# An antibody Fv against a BON domain-containing protein

The target is a BON domain-containing protein from an Armatimonadota bacterium: MKDGIIEQDLRETIALDPRGDYWNVQVQVRDGVVHISGRVPTYRKLMDLHLLAAETPGVKLVVNKAIVDGDRSHHRPVVIG

The starting Fv, numbered sequentially along its heavy (HC) and light (LC) chains, is: VH: QVQLVQSGAEVKKPGSSVKVSCKASGGTSRKNFVSWVRQAPGQGLEWMGWIISILGESNYAQKFQGRVIITADESSNTAYMELNSLKSEDTAVYYCAKNDIDDDDDDDDDDLFALDIWGQGTMVTVSS VL: DIVLTQTPLSLPVSLGDQASISCRSSQSLLDSNGKSYLHWYLQKPGQSPKLLIYKVTNRASGVPDRFSGSGSGTDFTLKISRVEAEDLGVYFCSQSNIDLPETFGAGTKLELK

The predicted pose of the binder on its target:
Amino acid sequence: MKDGIIEQDLRETIALDPRGDYWNVQVQVRDGVVHISGRVPTYRKLMDLHLLAAETPGVKLVVNKAIVDGDRSHHRPVVIG
Amino acid sequence: QVQLVQSGAEVKKPGSSVKVSCKASGGTSRKNFVSWVRQAPGQGLEWMGWIISILGESNYAQKFQGRVIITADESSNTAYMELNSLKSEDTAVYYCAKNDIDDDDDDDDDDLFALDIWGQGTMVTVSS
Amino acid sequence: DIVLTQTPLSLPVSLGDQASISCRSSQSLLDSNGKSYLHWYLQKPGQSPKLLIYKVTNRASGVPDRFSGSGSGTDFTLKISRVEAEDLGVYFCSQSNIDLPETFGAGTKLELK
């Protein structure tokens, strides 16, 4: 499966998070390896993100460098305008 | 019905090391967040550290930093706690424990550290 | 590290008594969302600890309603409305604030007079 298809699938999936908790997450896929960076609000969300990536079709390995940022006030959506 | 089954009791000499295993069974979650807690005879509970098995991420109490190594093998659902440079004051029961509370607000970490599932304990005796 | 100070260290009771155990934290356990991660455990002789109350007031599964928790900030209380024989043992409070190491109180032994 092509890396671009895997990457698009994963980006679309994390964008559907009802709380928008993955707004500061970057995902890149190369040779079936998912590279995750950025910030998530909780360890539960970090574990969910890791498993979501690992279970995405075509993924061989997940390299997860995202960190937990415990200040949830920074993760609320801000309406601009 | 998650259960935590620990390895058996050990008698060790000062200066040696011990490695205690903790196997999770009966659960289906790959989200294993395992804490290690010890209790010296007739004493209270002392937190040692935790690990998130799928991330390989661990955190240690400052008291044990440099002497404790907490690892996990996700394929076998087993966590390990290794304590090095043993002293007589390390004689204790060593527990692994985890959260398995079924809470509808599963985005929050506050329940993650409420330990409702405990292993049976592993007695480690350090004597010359 | 957050220090939890329990009082009393020993609490002699008669069956049917009300019992009250205090846990005082060296610093506030309120997080930025107003939550406190203060938990209570009972350890009966020869057994592993058992979770009774989590997040100050929530009873764990199977815990009778004679157990209740209260408090905020630095001062927390576990109450047993009517002590039964199965309630005897050592009670520990613990805190697990999201960015701090877990710590435990020294314990309160609930025992018969």

All structures and binding effects described here are computed, and none has been measured.

## HC W50Y + D108S + D109T

Here's what HC W50Y + D108S + D109T does to the starting design, our first template: it sharply lowers predicted affinity. In the template, HC W50 of CDR-H2 rests on target Y43. In CDR-H3, the HC D108 backbone hydrogen-bonds to target R44, while HC D109 lies against target T42 and Y43 and bonds to the backbone of Y43 and R44. The variant cannot be placed reliably, and no single change can be blamed. The template stays.

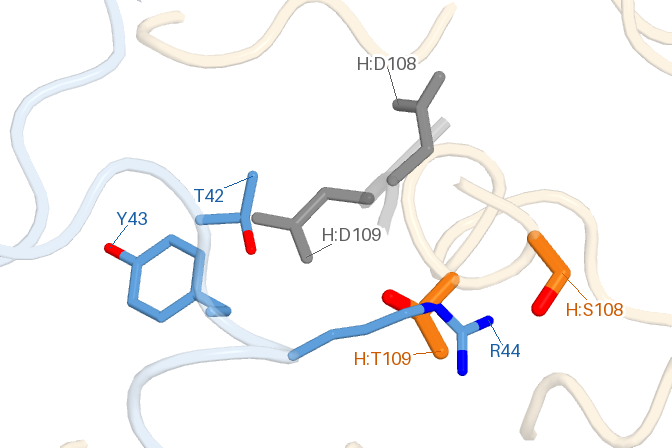
HC D109T and D108S on the template's pose near target T42, Y43 and R44, with old side chains gray, new ones orange and target residues blue. The close-ups each come from a single predicted structure, whose polar contacts are dashed; the discussion ignores those that don't recur across predictions.

## HC I54L + D102Y + D103G

HC I54L + D102Y + D103G, compared with the template, is predicted to enhance affinity. Leucine at HC 54 in CDR-H2 meets the same helical target residues as isoleucine: M47, H50 and L51. HC 102 and 103 in CDR-H3 make no lasting contact before or after. A better-fitting leucine or a less acidic loop might help, but the contacts do not say which. All three changes enter the template.

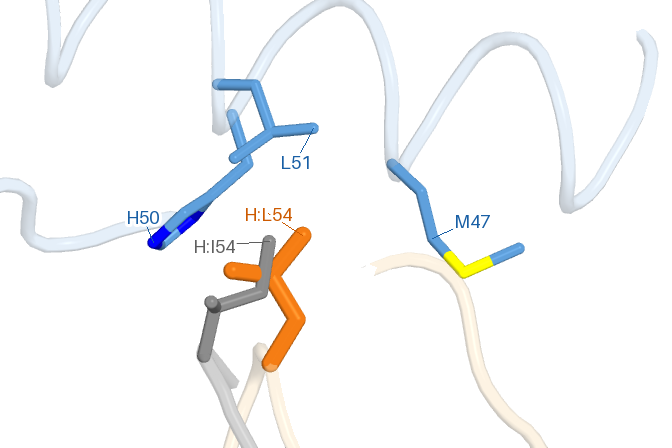
HC I54L with target M47, H50 and L51.

## HC D109L

The HC D109L variant's engagement with the target likely fades severely. Leucine is close to aspartate in size, but its side chain cannot accept hydrogen bonds from the backbone of target Y43 and R44. That loss may explain why no dependable pose emerges.

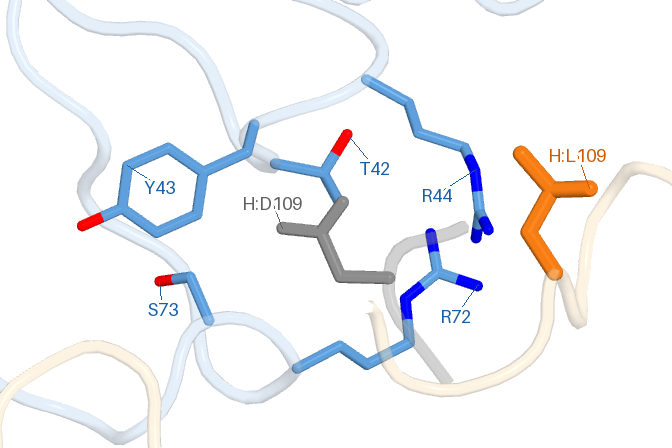
HC D109L on the template's pose, with target T42, Y43, R44, R72 and S73.

## HC K31L

Here's what HC K31L does: it greatly lowers predicted affinity. This CDR-H1 lysine does two jobs, lying against target M47 and L51 and forming a salt bridge with target D48. Leucine offers hydrocarbon without the charge, which appears insufficient, though the variant's placement is too uncertain to inspect.

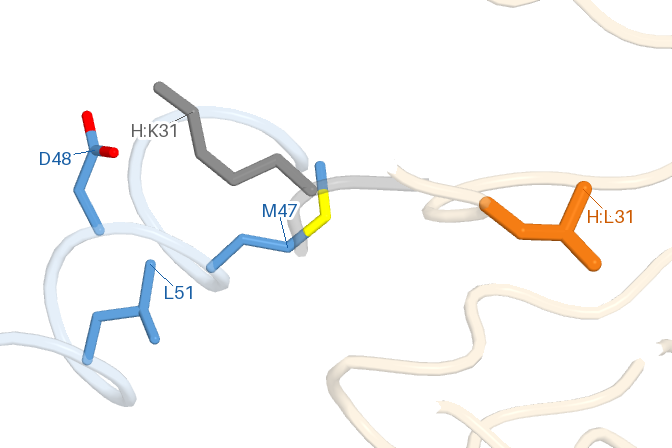
HC K31L on the template's pose, with target M47, D48 and L51.

## HC K31E

Against the template, HC K31E is predicted to reduce affinity. The salt bridge to target D48 disappears, and glutamate only grazes target M47. The Fv shifts, gaining some contacts but pulling HC F33 off target Y43 and HC L54 off target M47. Both replacements suggest that lysine's charge matters, although the contacts do not explain why reversing it costs less than removing it.

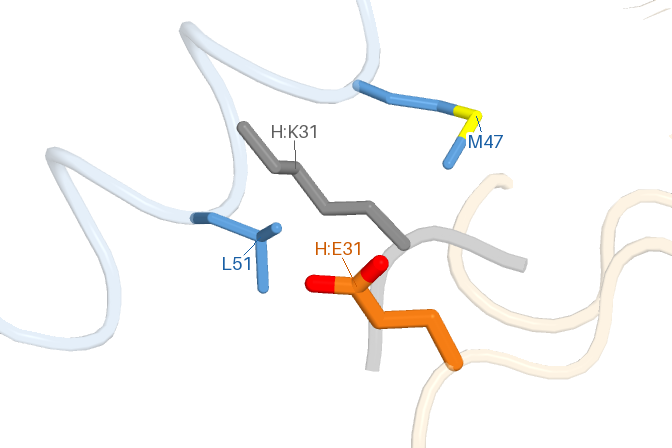
HC K31E with target M47 and L51, the template overlaid on the new pose.

## HC F33V + HC L55Y + LC L100W

With HC F33V + HC L55Y + LC L100W, engagement likely falls steeply. In the template, HC F33 touches target Y43, HC L55 sits on target L46 and H50, and LC L100 in CDR-L3 meets target V78. Shrinking one side chain while enlarging the others could spoil the fit in several places, and there is no trustworthy pose to show where.

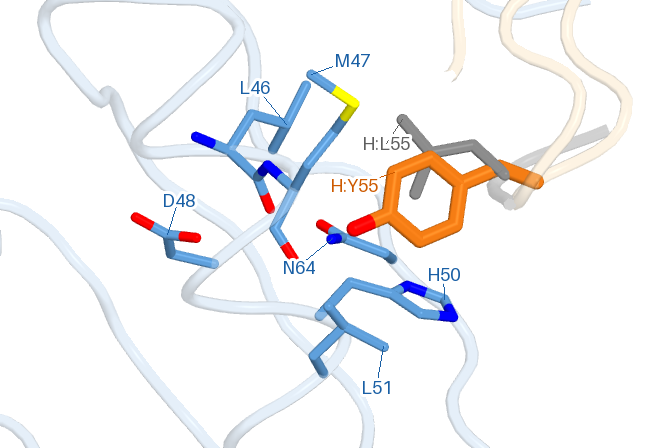
HC L55Y on the template's pose, with target L46, M47, D48, H50, L51 and N64.

## HC W50M

Here's what HC W50M does: it lowers modelled affinity. Tryptophan lies against target Y43, whereas methionine finds no stable partner. A broad, rigid ring probably supports the tyrosine in a way that a thin, flexible chain cannot.

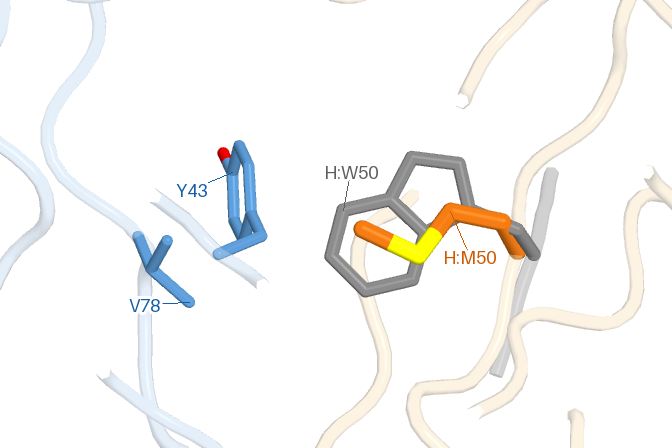
HC W50M with target Y43 and V78.

## HC R30L + HC D109I + LC D31T

HC R30L + HC D109I + LC D31T is predicted to bind far more weakly than the template. Beforehand, HC R30 in CDR-H1 leans on target L51, and LC D31 in CDR-L1 has no persistent contact. No convincing complex emerges. Losing the hydrogen bonds from HC D109 to the target backbone is a plausible cause, given HC D109L, but the other changes may contribute.

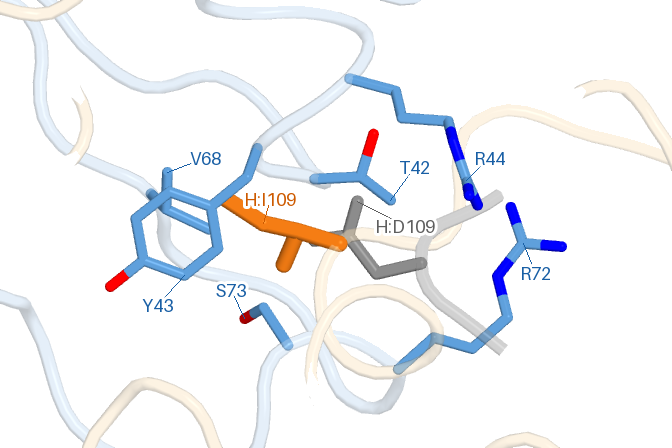
HC D109I on the template's pose, with target T42, Y43, R44, V68, R72 and S73.

## HC R30I + HC W50V + LC S32K

The HC R30I + HC W50V + LC S32K variant's engagement likely fades sharply, and its pose is unresolved. It replaces the arginine beside target L51, removes the ring against target Y43, and puts lysine where serine just brushes target D71. The missing tryptophan is a reasonable suspect, though its effect is not isolated here.

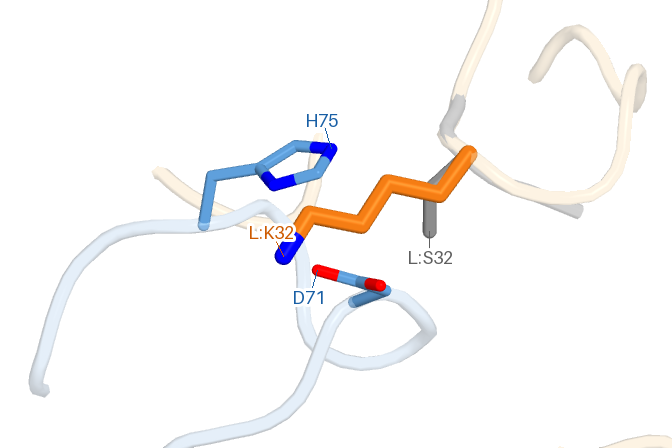
LC S32K on the template's pose, with target D71 and H75.

## HC D109L + HC D110E + LC Y37Q

Here's what HC D109L + HC D110E + LC Y37Q does: it cuts predicted affinity heavily. In the template, HC D110 skims target R44 and R72, and LC Y37 rests on target H74. The variant has no reliable pose. HC D109L is very damaging alone, and the added changes do not rescue it.

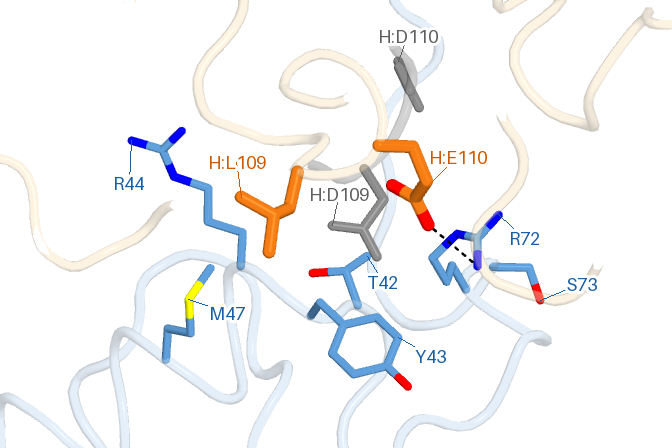
HC D109L and D110E with target T42, Y43, R44, M47, R72 and S73.

## HC D111P

HC D111P, compared with the template, is predicted to roughly preserve affinity. Proline gives up this CDR-H3 position's salt bridge to target R44, and the Fv moves, separating HC F33 from target Y43. Meanwhile HC L55 reaches target M47, and LC N33 bonds to the backbone of target G70 and R72. Gains and losses may cancel, and the template keeps its aspartate.

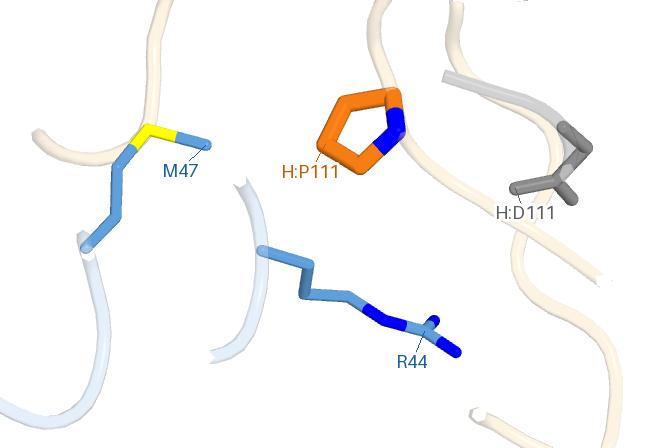
HC D111P with target R44 and M47, the template overlaid on the new pose.

## HC D109M

The HC D109M variant's hold on the target likely weakens greatly, leaving no credible pose. Methionine is more flexible than leucine but fares similarly. This suggests that the problem is the missing carboxylate at the backbone of target Y43 and R44, more than side-chain shape.

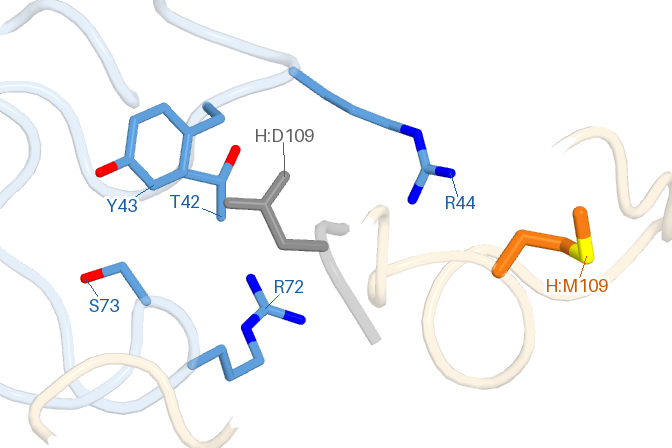
HC D109M on the template's pose, with target T42, Y43, R44, R72 and S73.

## HC K31Q + F33W + D111Y

Here's what HC K31Q + F33W + D111Y does: it drastically lowers expected affinity. It removes the charges that pair with target D48 and R44 and enlarges the ring beside target Y43. Losing HC K31 fits the earlier results, but the changes come together and the variant's placement is uncertain.

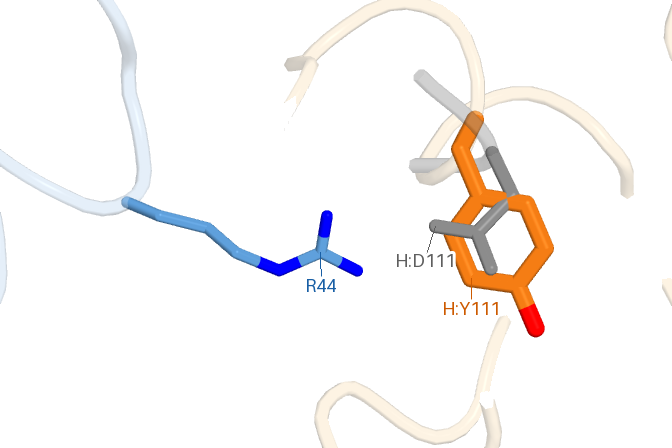
HC D111Y on the template's pose, with target R44.

## HC L55I

Relative to the template, HC L55I is predicted to enhance affinity. Isoleucine keeps this CDR-H2 position's contacts with target L46 and H50 and adds M47, although LC Y37 leaves target H74. Branching closer to the backbone seems to suit this largely hydrophobic helix face. The change joins the template.

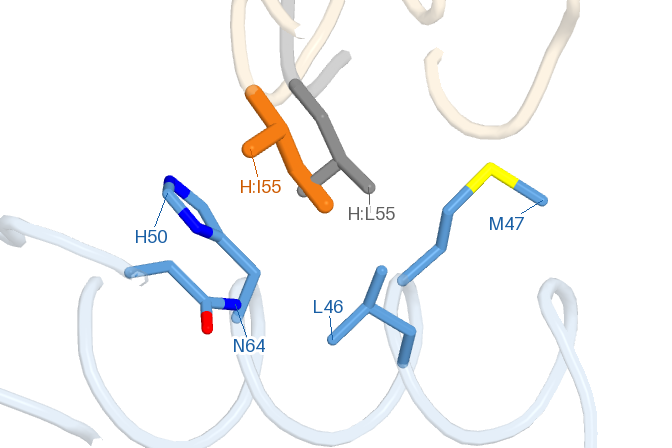
HC L55I with target L46, M47, H50 and N64.

## LC S36T

The LC S36T variant's engagement likely remains about steady. Neither residue at this CDR-L1 position holds the target, yet the pose shifts. HC D111 takes over from HC D109 against target T42 and the Y43 backbone, while HC D109 pairs with target R19. The acidic loop apparently has alternative arrangements of similar merit. The change is not kept.

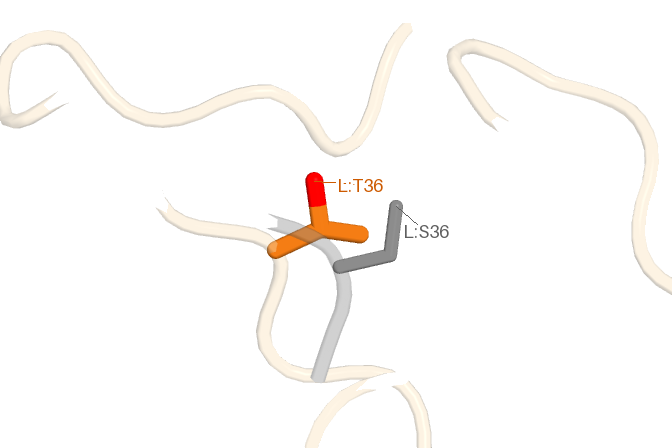
LC S36T, with no target residue near enough to draw.

## HC S53P

Here's what HC S53P does: it raises predicted affinity. Neither serine nor proline makes a sustained target contact, so the effect is probably indirect, perhaps through a stiffer CDR-H2. In the shifted pose, HC I101 meets target R44 and M47, and HC D111 meets target T42. HC R30 leaves target L51, and HC D109 lets go of target Y43. The proline is carried forward.

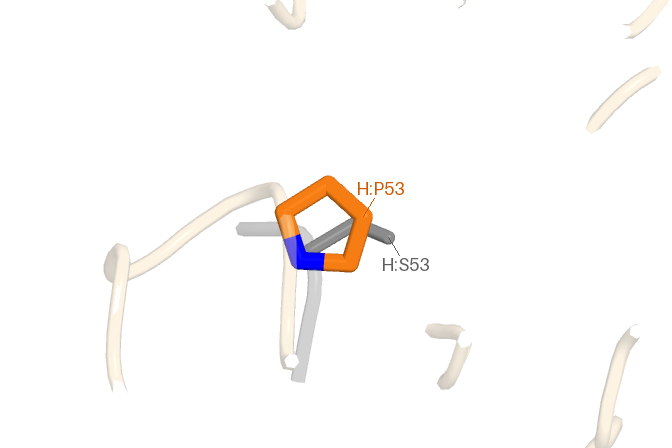
HC S53P, with no target residue near enough to draw.

## HC I52V

HC I52V, compared with the template, is predicted to reduce affinity. Valine in this CDR-H2 position still touches target Y43 and M47, so no lost partner explains the drop. Being one carbon smaller, it may fill the space less snugly.

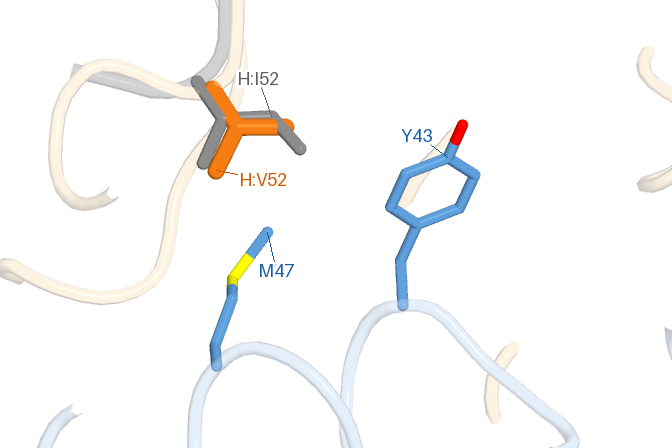
HC I52V with target Y43 and M47.

## LC S96D

With LC S96D, engagement likely stays much the same. This CDR-L3 position has no regular target partner in either form. As the pose shifts, HC Y102 settles against target R44 while HC I101 leaves target R44 and M47, apparently an even trade. The template is unchanged.

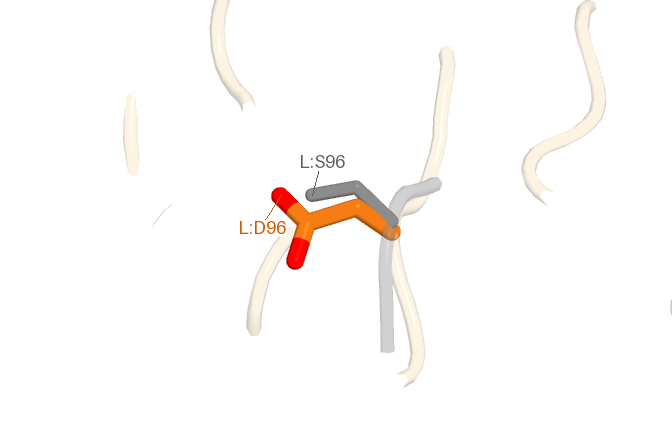
LC S96D with the template overlaid on the new pose and no target residue near enough to draw.

## HC S53P + I54L + L55I + D102Y + D103G

The best design overall carries these five changes and is predicted to bind far better than the start, with a confidently modelled interface: VH: QVQLVQSGAEVKKPGSSVKVSCKASGGTSRKNFVSWVRQAPGQGLEWMGWIIPLIGESNYAQKFQGRVIITADESSNTAYMELNSLKSEDTAVYYCAKNDIYGDDDDDDDDLFALDIWGQGTMVTVSS VL: DIVLTQTPLSLPVSLGDQASISCRSSQSLLDSNGKSYLHWYLQKPGQSPKLLIYKVTNRASGVPDRFSGSGSGTDFTLKISRVEAEDLGVYFCSQSNIDLPETFGAGTKLELK

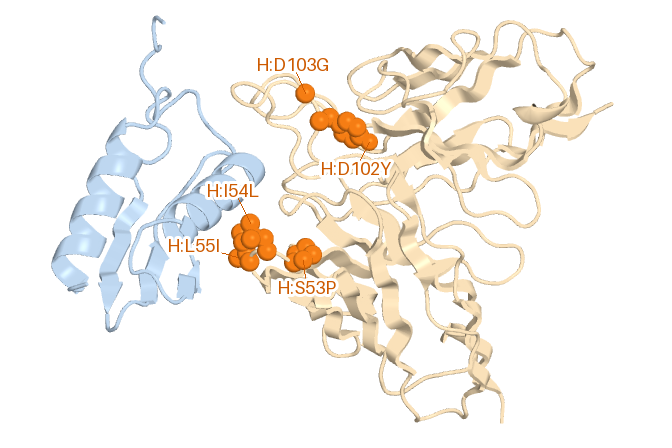
The final complex, with the target pale blue, the binder pale orange and side chains that differ from the start as orange spheres.

## What this target wants

The predictions favor close hydrophobic packing along the target helix from Y43 to L51. Aromatic HC F33 and W50 gather around target Y43, joined by HC I52 and LC I98. Aliphatic HC L54 and I55 together cover target L46, M47, H50 and L51, with HC I101 also on M47. Proline at HC 53 seems to help position this surface.

They also favor polar partners around that patch. HC 31 should be a lysine, to pair with target D48. CDR-H3 should offer an aspartate to the backbone of target Y43 and R44, a role played by HC D109 at the start and HC D111 in the final design, where HC D107 also pairs with target R19.

The predictions argue against removing the charge of HC K31, shrinking HC W50 or I52, or putting a hydrophobic side chain in place of the aspartate that holds the target backbone.